# Shaping a minibinder against MraZ

The target is the transcriptional regulator MraZ from Chloroflexota.

Target sequence: MQSKKECRMFSGQYNTTLNSTNQLTPPQRFGDLLAQGGVVTQGFDRNLMVLTSQAFQELTSRVMSMNLTNPLARMLLRMLLGNANEVALDQTGQLTIPKKLCRIANLQSPTVMVGMGDFFEIWSAEAWSEQETKLTDSEADPSRYSSLNLVMR

Starting minibinder sequence: SREELRRVRRIIFRLTFRAFHLFVRLGGGDSPDARALARAYARAVAIRRRVLRALESGSSPDSDELLREALEFAREFERVLREVERRHQ

In silico complex, binder last:
Amino acid sequence: MQSKKECRMFSGQYNTTLNSTNQLTPPQRFGDLLAQGGVVTQGFDRNLMVLTSQAFQELTSRVMSMNLTNPLARMLLRMLLGNANEVALDQTGQLTIPKKLCRIANLQSPTVMVGMGDFFEIWSAEAWSEQETKLTDSEADPSRYSSLNLVMR
Amino acid sequence: SREELRRVRRIIFRLTFRAFHLFVRLGGGDSPDARALARAYARAVAIRRRVLRALESGSSPDSDELLREALEFAREFERVLREVERRHQ
């Protein structure tokens, strides 16, 4: 039995299909998290990033408090703003992805949705397969993570 | 009045989107206008969070008061935006 107060994170990996009108059907949990609106924008890896509208505004509020003489902060703002579009589930539970963003991420059927905590990513299946190959090889070598100083407490 | 709460959340969201674009256009520095936009943006985020909680909990006894507060804020926020936009055309 599924709890109504289940985790408020986007998690898991889901194969999806982009239809001919650029619509995707997210898993129910992702859809539930987007019930009050979302934003889709360009991701960091030739993919897309989808956040709740609240999470997007909290993120951009934090960026607005940064010192924007820092060129990395300005680049982050341009990426977040340049292609950001409101997105919402329609009555059939589908998201419509703007055509420009589909081109940026080279989205074709099939696609993959990947939960990342406060957001999820949308990848072409081809691009995700390449990424998965890298992850499998890297997970066999724990030394690559030593620079991140990960601490289990 | 749930529909009205949803509508005012969308109105405020679009105002925050305008504020964000304007803030970036100003260079995001310490100018009085940039600081005013950042303050208004943070208030908008807080108000939208409160409206979100009211929507998620269903009917709330103070929803009408919250709606009035949110509408009043939206008018104030739009006034701030228009003034800054006018100064930086």
């Amino acid at each position: 039995m599924q709890s109504k107060k289940e985790c408020r994170m986007f998690s898991g990996q889901y194969n999806t299909t982009l239809n001919s009108t650029n619509q995707l059907t997210p898993p129910q949990r992702f859809g539930d998290l987007l019930a009050q609106g979302g934003v889709v924008t360009q991701g960091f890896d030739r993919n897309l990033m989808v956040l709740t509208s609240q999470a997007f505004q909290e993120l951009t509020s934090r960026v607005m408090s940064m010192n924007l003489t820092n060129p990395l902060a300005r680049m982050l703002l341009r990426m977040l703003l340049g292609n950001a579009n409101e997105v919402a589930l329609d009555q059939t539970g589908q998201l419509t992805i703007p055509k420009k963003l589909c081109r940026i991420a080279n989205l074709q059927s099939p696609t993959v949705m990947v939960g990342m905590g406060d957001f999820f990513e949308i990848w072409s299946a081809e691009a995700w397969s390449e990424q998965e190959t890298k992850l499998t090889d890297s997970e066999a070598d724990p030394s690559r993570y030593s620079s991140l100083n990960l601490v289990m407490r | 009045s749930r529909e009205e709460l949803r509508r005012v959340r969308r109105i405020i969201f679009r105002l925050t989107f305008r504020a964000f674009h304007l803030f970036v256009r100003l260079g995001g520095g310490d100018s009085p206008d940039a600081r005013a936009l950042a303050r208004a943006y943070a208030r908008a985020v807080a108000i939208r969070r409160r409206v979100l909680r009211a929507l998620e909990s269903g009917s709330s006894p103070d929803s009408d008061e919250l709606l009035r507060e949110a509408l009043e804020f939206a008018r104030e926020f739009e006034r701030v935006l228009r003034e800054v936009e006018r100064r930086h055309q």

All structures and binding outcomes here are computed predictions, and none has been measured.

## The second helix

The binder's Arg48 hydrogen-bonds to the target's Ser53 and Gln57 and also lies against that glutamine. Assume serine is put in place of Arg48. Is binding predicted to drop?

No, it is predicted to rise sharply, and this design becomes the incumbent, the best so far and the basis for the next trial. Ser48 only grazes target Gln54 and Gln57, and binder Thr16 loses its close fit against Gln57. Lost contacts do not explain a gain, though the long, charged arginine may have been costly to accommodate.

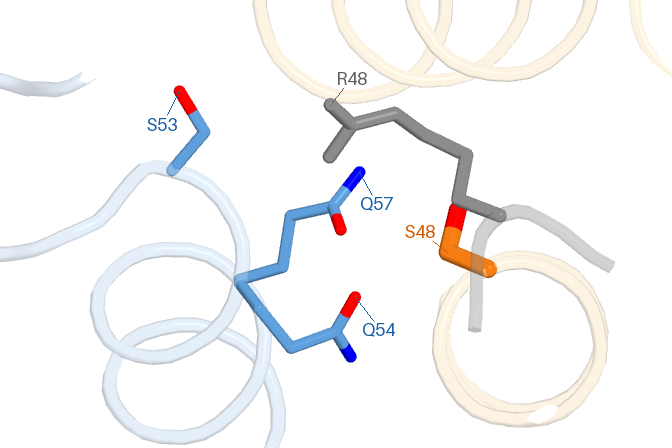
Serine in place of Arg48, with the old side chain gray, the new one orange, and target Ser53, Gln54 and Gln57 blue. Here and below, any dashes link polar atoms that lie close in one sampled model; the discussion ignores those that don't recur across predictions.

Binder Tyr41 rests against target Thr60, Ser61 and Met64, and hydrogen-bonds to the threonine. Does valine in place of Tyr41 reduce the predicted affinity?

No, it leaves it about as it is, and the incumbent keeps its tyrosine. Val41 gives up Thr60 but still meets Ser61 and Met64, while binder Thr16 settles back against target Gln57. The ring and its hydroxyl appear dispensable.

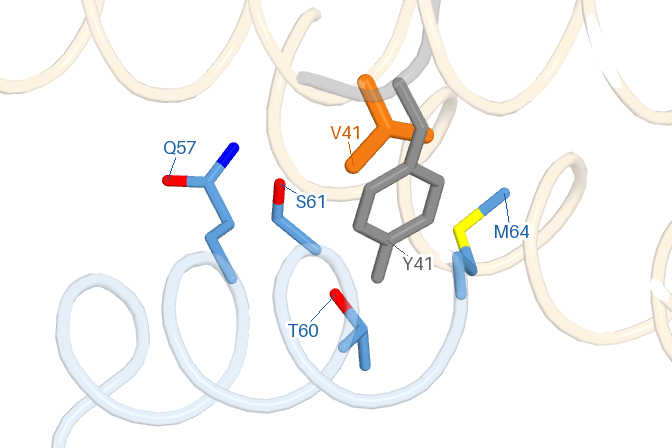
Valine in place of Tyr41, beside target Gln57, Thr60, Ser61 and Met64.

## The hydrophobic face of the first helix

Binder His21 leans on target Leu81. Can you tell whether arginine in place of His21 compromises binding?

It doesn't; predicted binding is intact but no better, so histidine stays. Arg21 touches the same leucine, and its hydrocarbon stem can probably stand in for the ring.

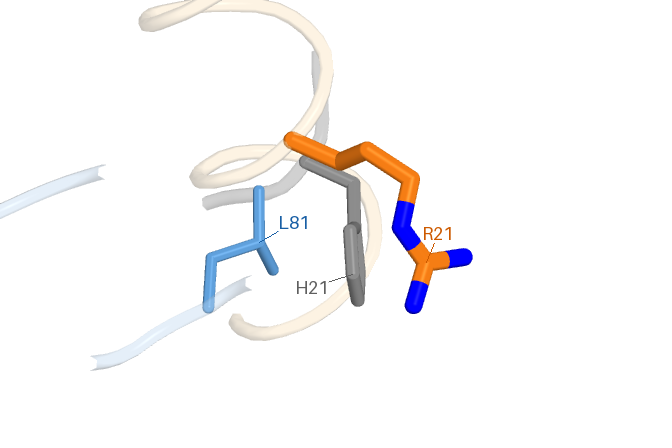
Arginine in place of His21, beside target Leu81.

Binder Phe17 contacts target Phe56 and Ala84. Binder Phe20 spreads across target Thr60, Met64, Leu77, Leu80 and Leu81, and binder Val24 meets Leu77 and Leu81. Do methionine in place of Phe17, alanine in place of Phe20 and leucine in place of Val24 together bring about stronger binding than the incumbent's?

Yes, stronger binding is predicted, and all three are carried forward. Met17 keeps Phe56, Ala20 keeps only Leu81, and Leu24 reaches target Leu77 and Arg78. Binder Phe23 picks up Leu77, while binder Tyr41 loses its hydrogen bond to Thr60. Shedding two rigid rings may let the helix sit more comfortably on this hydrophobic patch, but no single replacement can take the credit.

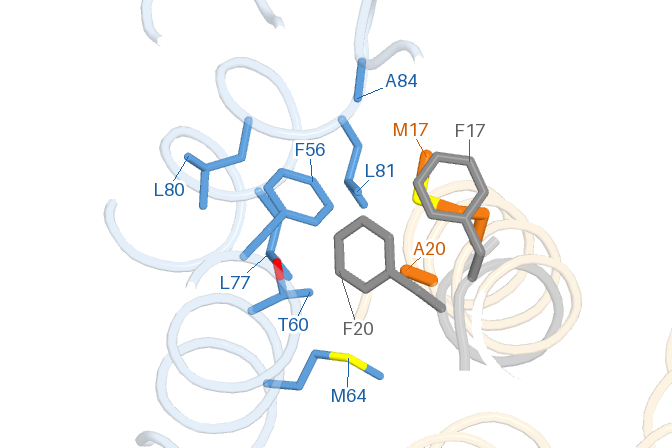
Alanine in place of Phe20 and methionine in place of Phe17, with target residues including Phe56, Met64, Leu77 and Leu81.

## The second helix and the target's polar surface

Binder Val45 sits against target Gln57 and Glu58. Is the variant with glutamine in place of Val45 a stronger binder than the incumbent?

No, it is predicted to be far weaker, and valine stays. Gln45 keeps both contacts and adds a backbone hydrogen bond to target Gln54, and binder Tyr41 regains its bond to target Thr60. These contacts do not account for the loss. One possibility is that a longer, polar side chain gives up water in a space better suited to a compact, nonpolar one.

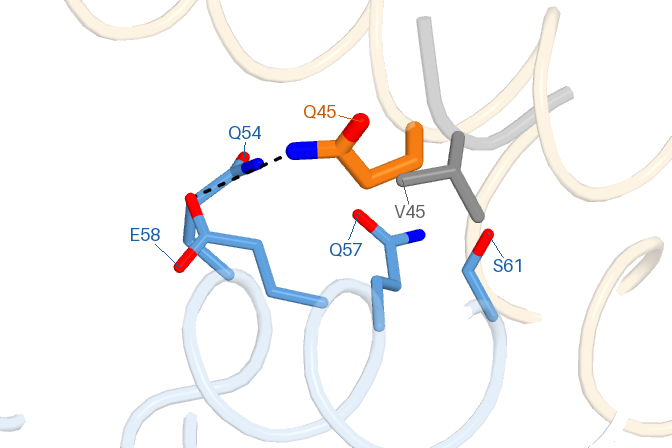
Glutamine in place of Val45, beside target Gln54, Gln57, Glu58 and Ser61.

In the incumbent, binder Glu56 only brushes target Arg8 and Gln36. Is binding impaired by valine in place of Glu56?

No, it is predicted to be preserved, and the incumbent stands. Val56 makes no lasting contact with the target, which suggests that the negative charge at this edge contributes little.

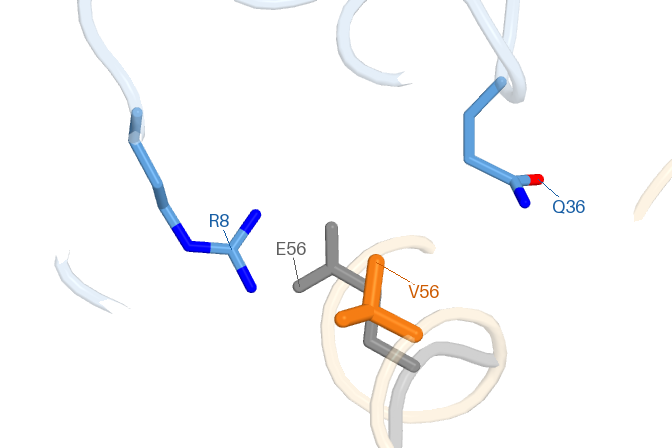
Valine in place of Glu56, near target Arg8 and Gln36.

## The first helix and the loop beyond it

Binder Ala20 touches only target Leu81. Suppose glutamine is put in place of Ala20. Is binding predicted to drop?

No, it is predicted to stay level, and alanine remains. Gln20 reaches target Phe56 as well as Leu81, and binder Ala38 meets target Met64, but binder Met17 loses Phe56. The gains and the loss may simply cancel.

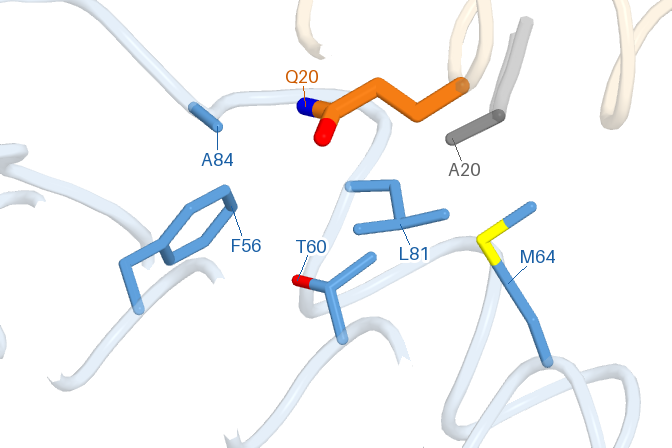
Glutamine in place of Ala20, among target Phe56, Thr60, Met64, Leu81 and Ala84.

Gly28, in the binder's loop, hardly reaches target Leu68 and Arg74. Does leucine in place of Gly28 reduce affinity for the target?

No, the computed affinity is about the same, so glycine is kept. Leu28 does lie against Arg74, but that contact may be too exposed to be worth much.

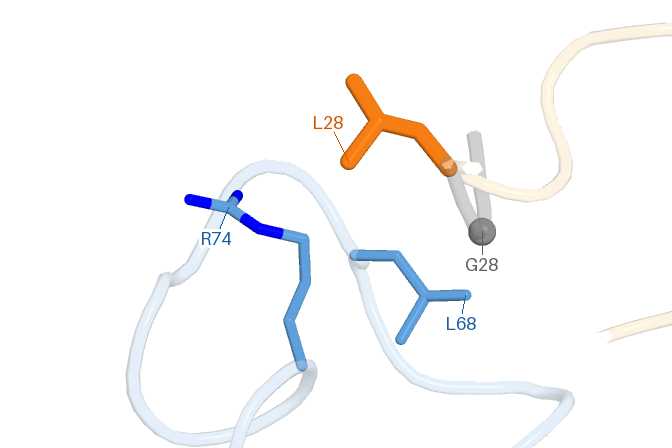
Leucine in place of Gly28, near target Leu68 and Arg74.

## Across both helices

Binder Ala38 skims target Met64, binder Tyr41 covers target Gln57, Thr60, Ser61 and Met64, and binder Val45 meets target Gln57 and Glu58. Would you expect glycine in place of Ala38, arginine in place of Tyr41 and leucine in place of Val45, made together, to compromise binding?

Yes, predicted binding is compromised, and none is kept. Gly38 has no stable contact, Arg41 holds only Met64, and Leu45 keeps the valine's partners, while binder Thr16 gains contact with Gln57. A helix loosened by glycine, a charge beside methionine or extra bulk at position 45 could each be responsible; the trial cannot separate them.

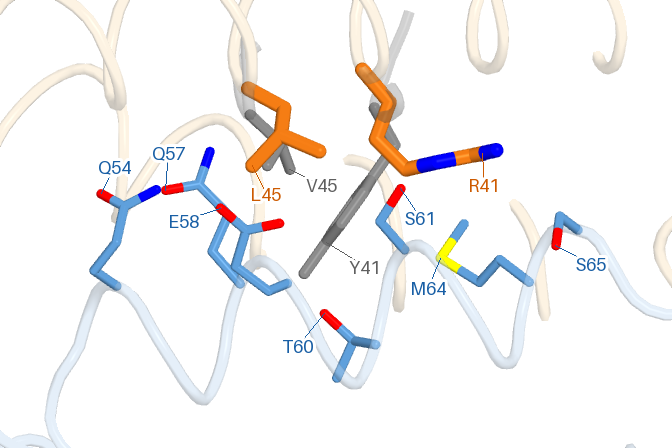
Arginine in place of Tyr41 and leucine in place of Val45, with target residues including Gln57, Glu58 and Met64.

Binder Phe23 nestles against target Met64, Leu68 and Leu77, binder Leu24 touches target Leu77 and Arg78, and binder Ala42 just reaches target Ser61. Do methionine in place of Phe23, phenylalanine in place of Leu24 and serine in place of Ala42 bring about stronger binding than the incumbent's?

No, modelled binding weakens greatly, and the incumbent holds. Met23 loses Leu77, Phe24 keeps the leucine's partners, and Ser42 finds no lasting contact, although binder Tyr41 recovers its hydrogen bond to target Thr60. A poorer hydrophobic fit is plausible, as is serine's weaker tendency to form a helix, but the blame cannot be assigned.

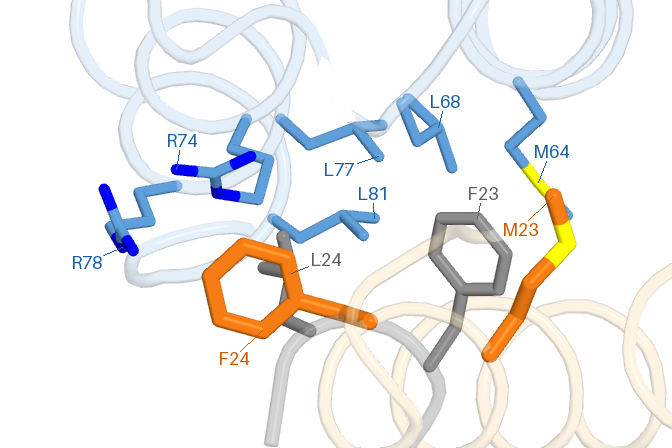
Phenylalanine in place of Leu24 and methionine in place of Phe23, with target residues including Met64, Leu68, Leu77 and Arg78.

Binder Arg14 and Arg49 form salt bridges with target Glu86 and Glu58, respectively, while binder Ser48 lightly touches target Gln54 and Gln57. Is a variant with tyrosine in place of Arg14, tyrosine in place of Ser48 and valine in place of Arg49 a stronger binder than the incumbent?

No, it is predicted to be much weaker, and it is set aside. Its position on the target cannot be modelled reliably, so its contacts are unknown. Removing both salt bridges may matter, and so may returning bulk to position 48.

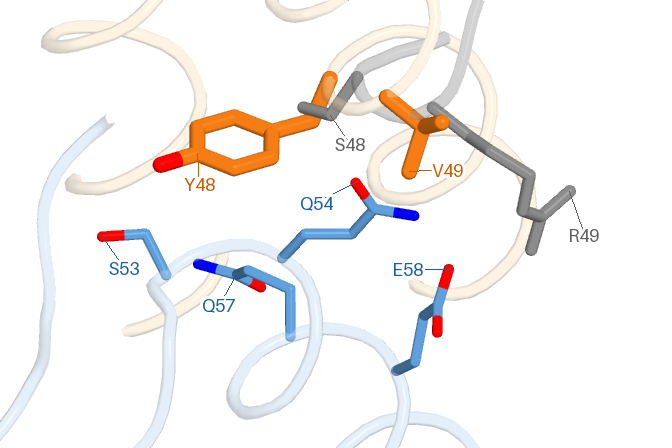
Tyrosine in place of Ser48 and valine in place of Arg49, with target Ser53, Gln54, Gln57 and Glu58.

## Around the target's Leu77

Binder Gly28 still makes only glancing contact with target Leu68 and Arg74. Is binding impaired by phenylalanine in place of Gly28?

No, predicted binding is preserved, and glycine again stays. The ring lies against target Leu68, Arg74, Leu77 and Arg78, yet brings no clear gain. As with leucine, the added contact may be offset by losing glycine's freedom to bend the loop.

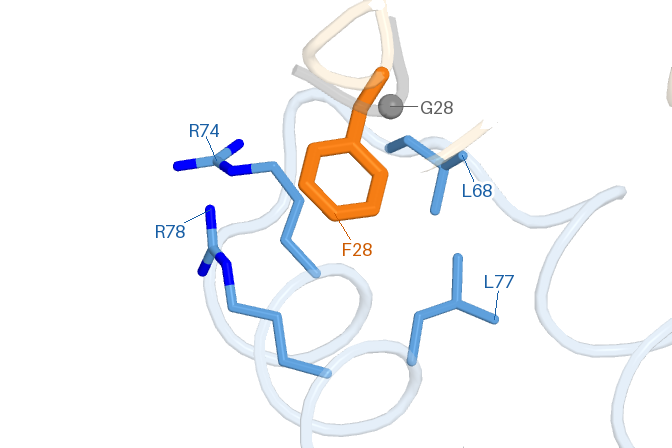
Phenylalanine in place of Gly28, beside target Leu68, Arg74, Leu77 and Arg78.

Binder Leu24 rests on target Leu77 and Arg78. Assume isoleucine is put in place of Leu24. Is binding predicted to fall?

No, it is predicted to hold level, and leucine is retained. Ile24 keeps both partners and adds target Leu81. The patch seems to accept either branching pattern in a hydrophobic side chain of this size.

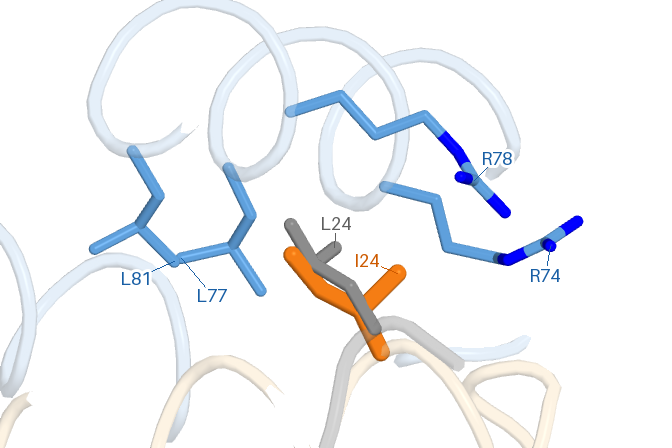
Isoleucine in place of Leu24, beside target Arg74, Leu77, Arg78 and Leu81.

## Along the target's helix from Gln54 to Met64

Binder Tyr41 lies across target Gln57, Thr60, Ser61 and Met64, now without its original hydrogen bond. In this setting, does valine in place of Tyr41 compromise binding?

It doesn't; it strengthens predicted binding, and this design becomes the incumbent. Val41 touches Ser61 and Met64, just as it did when the same replacement made no difference. Since then, binder positions 17, 20 and 24 have changed. Perhaps the tyrosine, deprived of its bond to Thr60, no longer repays the room it takes. The value of a replacement can depend on its neighbours.

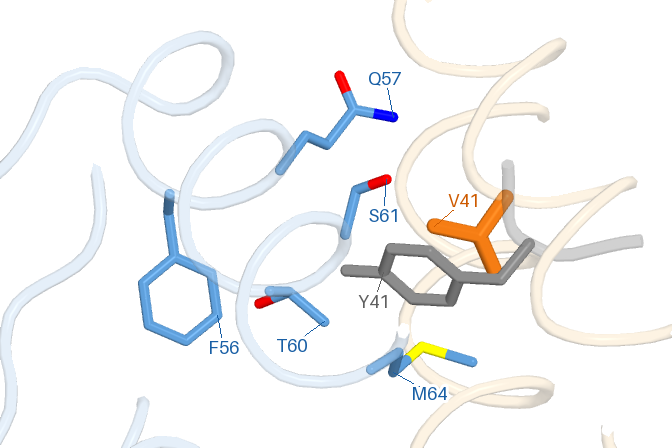
Valine in place of Tyr41, with target Phe56, Gln57, Thr60, Ser61 and Met64.

Binder Arg9 hydrogen-bonds to target Gln54 and to the backbone of target Gln36. Does tyrosine in place of Arg9 bring about stronger binding?

No, predicted binding roughly matches the incumbent's, and arginine stays. Tyr9 leans on Gln36 and bonds to both the side chain and the backbone of Gln54. Elsewhere, binder Met17 and Ala38 reach target Ala84 and Met64, respectively, and binder His21 bonds to the backbone of target Leu81. One polar network seems to substitute for another of similar worth.

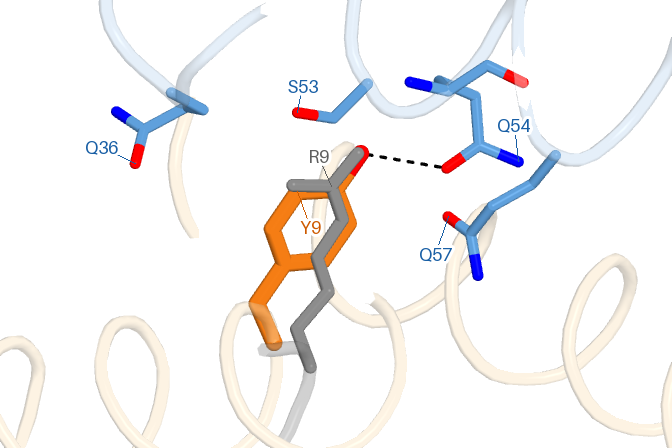
Tyrosine in place of Arg9, beside target Gln36, Ser53, Gln54 and Gln57.

Binder Val45 now makes a backbone hydrogen bond to target Gln54 while touching target Gln57 and Glu58. Is the variant with glutamate in place of Val45 a stronger binder than the incumbent?

No, it is computed to be far weaker, and valine remains. Glu45 keeps those contacts and adds a hydrogen bond to Gln54, but it brings its negative charge close to Glu58, and binder Arg9 loses its own bond to Gln54. Repulsion probably contributes. Since neutral glutamine also fares badly, however, length or polarity is likely part of the problem.

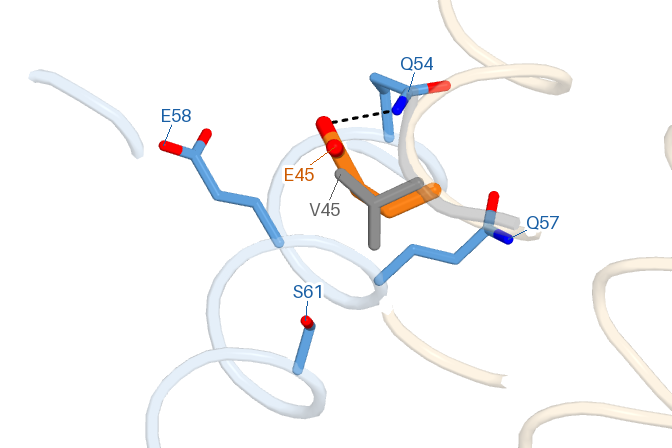
Glutamate in place of Val45, beside target Gln54, Gln57, Glu58 and Ser61.

## The rim of the interface

Gly27, in the binder's loop, sits just within reach of target Leu68 and Arg74. Is binding impaired by glutamate in place of Gly27?

No, it is expected to be preserved, and the incumbent is unchanged. Glu27 forms no persistent contact, not even with Arg74, so it probably faces the solvent.

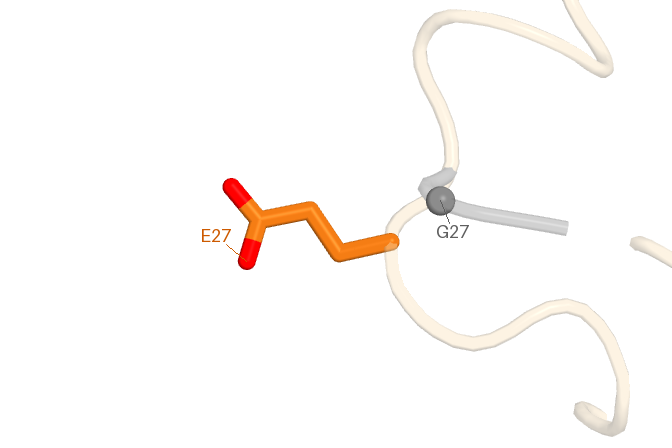
Glutamate in place of Gly27, with no target residue near enough to be drawn.

Binder Leu55 lies against target Gln36. Imagine phenylalanine in place of Leu55. Is binding predicted to drop?

No, it is predicted to stay level, and leucine is kept. Phe55 meets the same glutamine, while binder Arg9 and Ser48 lose their hydrogen bonds to target Gln54 and Gln57, respectively. Either hydrophobic side chain seems adequate here, and those bonds may count for little.

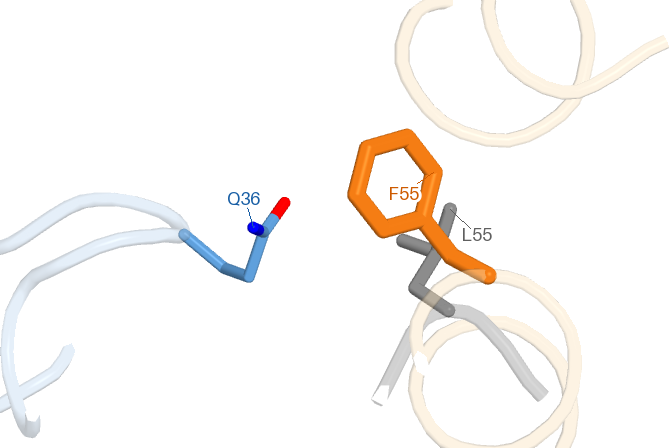
Phenylalanine in place of Leu55, beside target Gln36.

## The whole interface

The best design overall carries Met17, Ala20, Leu24, Val41 and Ser48. It is predicted to bind far better than the starting design, and its interface is modelled with confidence.

Final sequence: SREELRRVRRIIFRLTMRAAHLFLRLGGGDSPDARALARAVARAVAISRRVLRALESGSSPDSDELLREALEFAREFERVLREVERRHQ

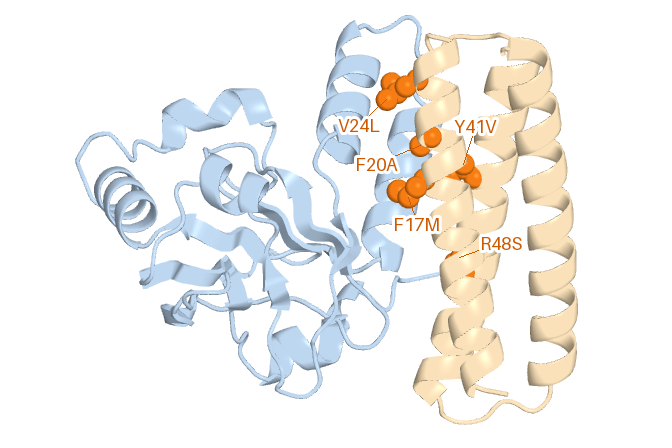
The final complex, with the target pale blue, the binder pale orange, and side chains that differ from the start as orange spheres.

So what does MraZ want from a binder? On the first helix, the predictions favor a hydrophobic face that mixes large and small side chains. Binder Phe13, never varied, contacts target Val39, Ser53, Phe56, Gln57 and Glu86, and binder Phe23 covers target Met64, Leu68 and Leu77. Flexible Met17, small Ala20 and branched Leu24 are favored as a set against target Phe56, Leu77, Arg78 and Leu81, with glutamine tolerated at position 20 and isoleucine at 24.

On the second helix, they favor compact side chains: valine at 41 once the first helix is remodelled, valine at 45, and serine at 48, which in the final model joins binder Thr16 in hydrogen-bonding to target Gln57. Binder Arg14 and Arg49 pair with target Glu86 and Glu58 and look worth keeping, though neither is tested alone. Position 9 accepts arginine or tyrosine as a hydrogen-bond partner for target Gln54.

The predictions argue against glutamine or glutamate at 45 and arginine at 48, and they suggest caution with combinations that remove Phe23 or the salt bridges, or that put glycine in the second helix. The replacements tried at 21, 27, 28, 55 and 56 leave predicted binding about level, even where they add contacts.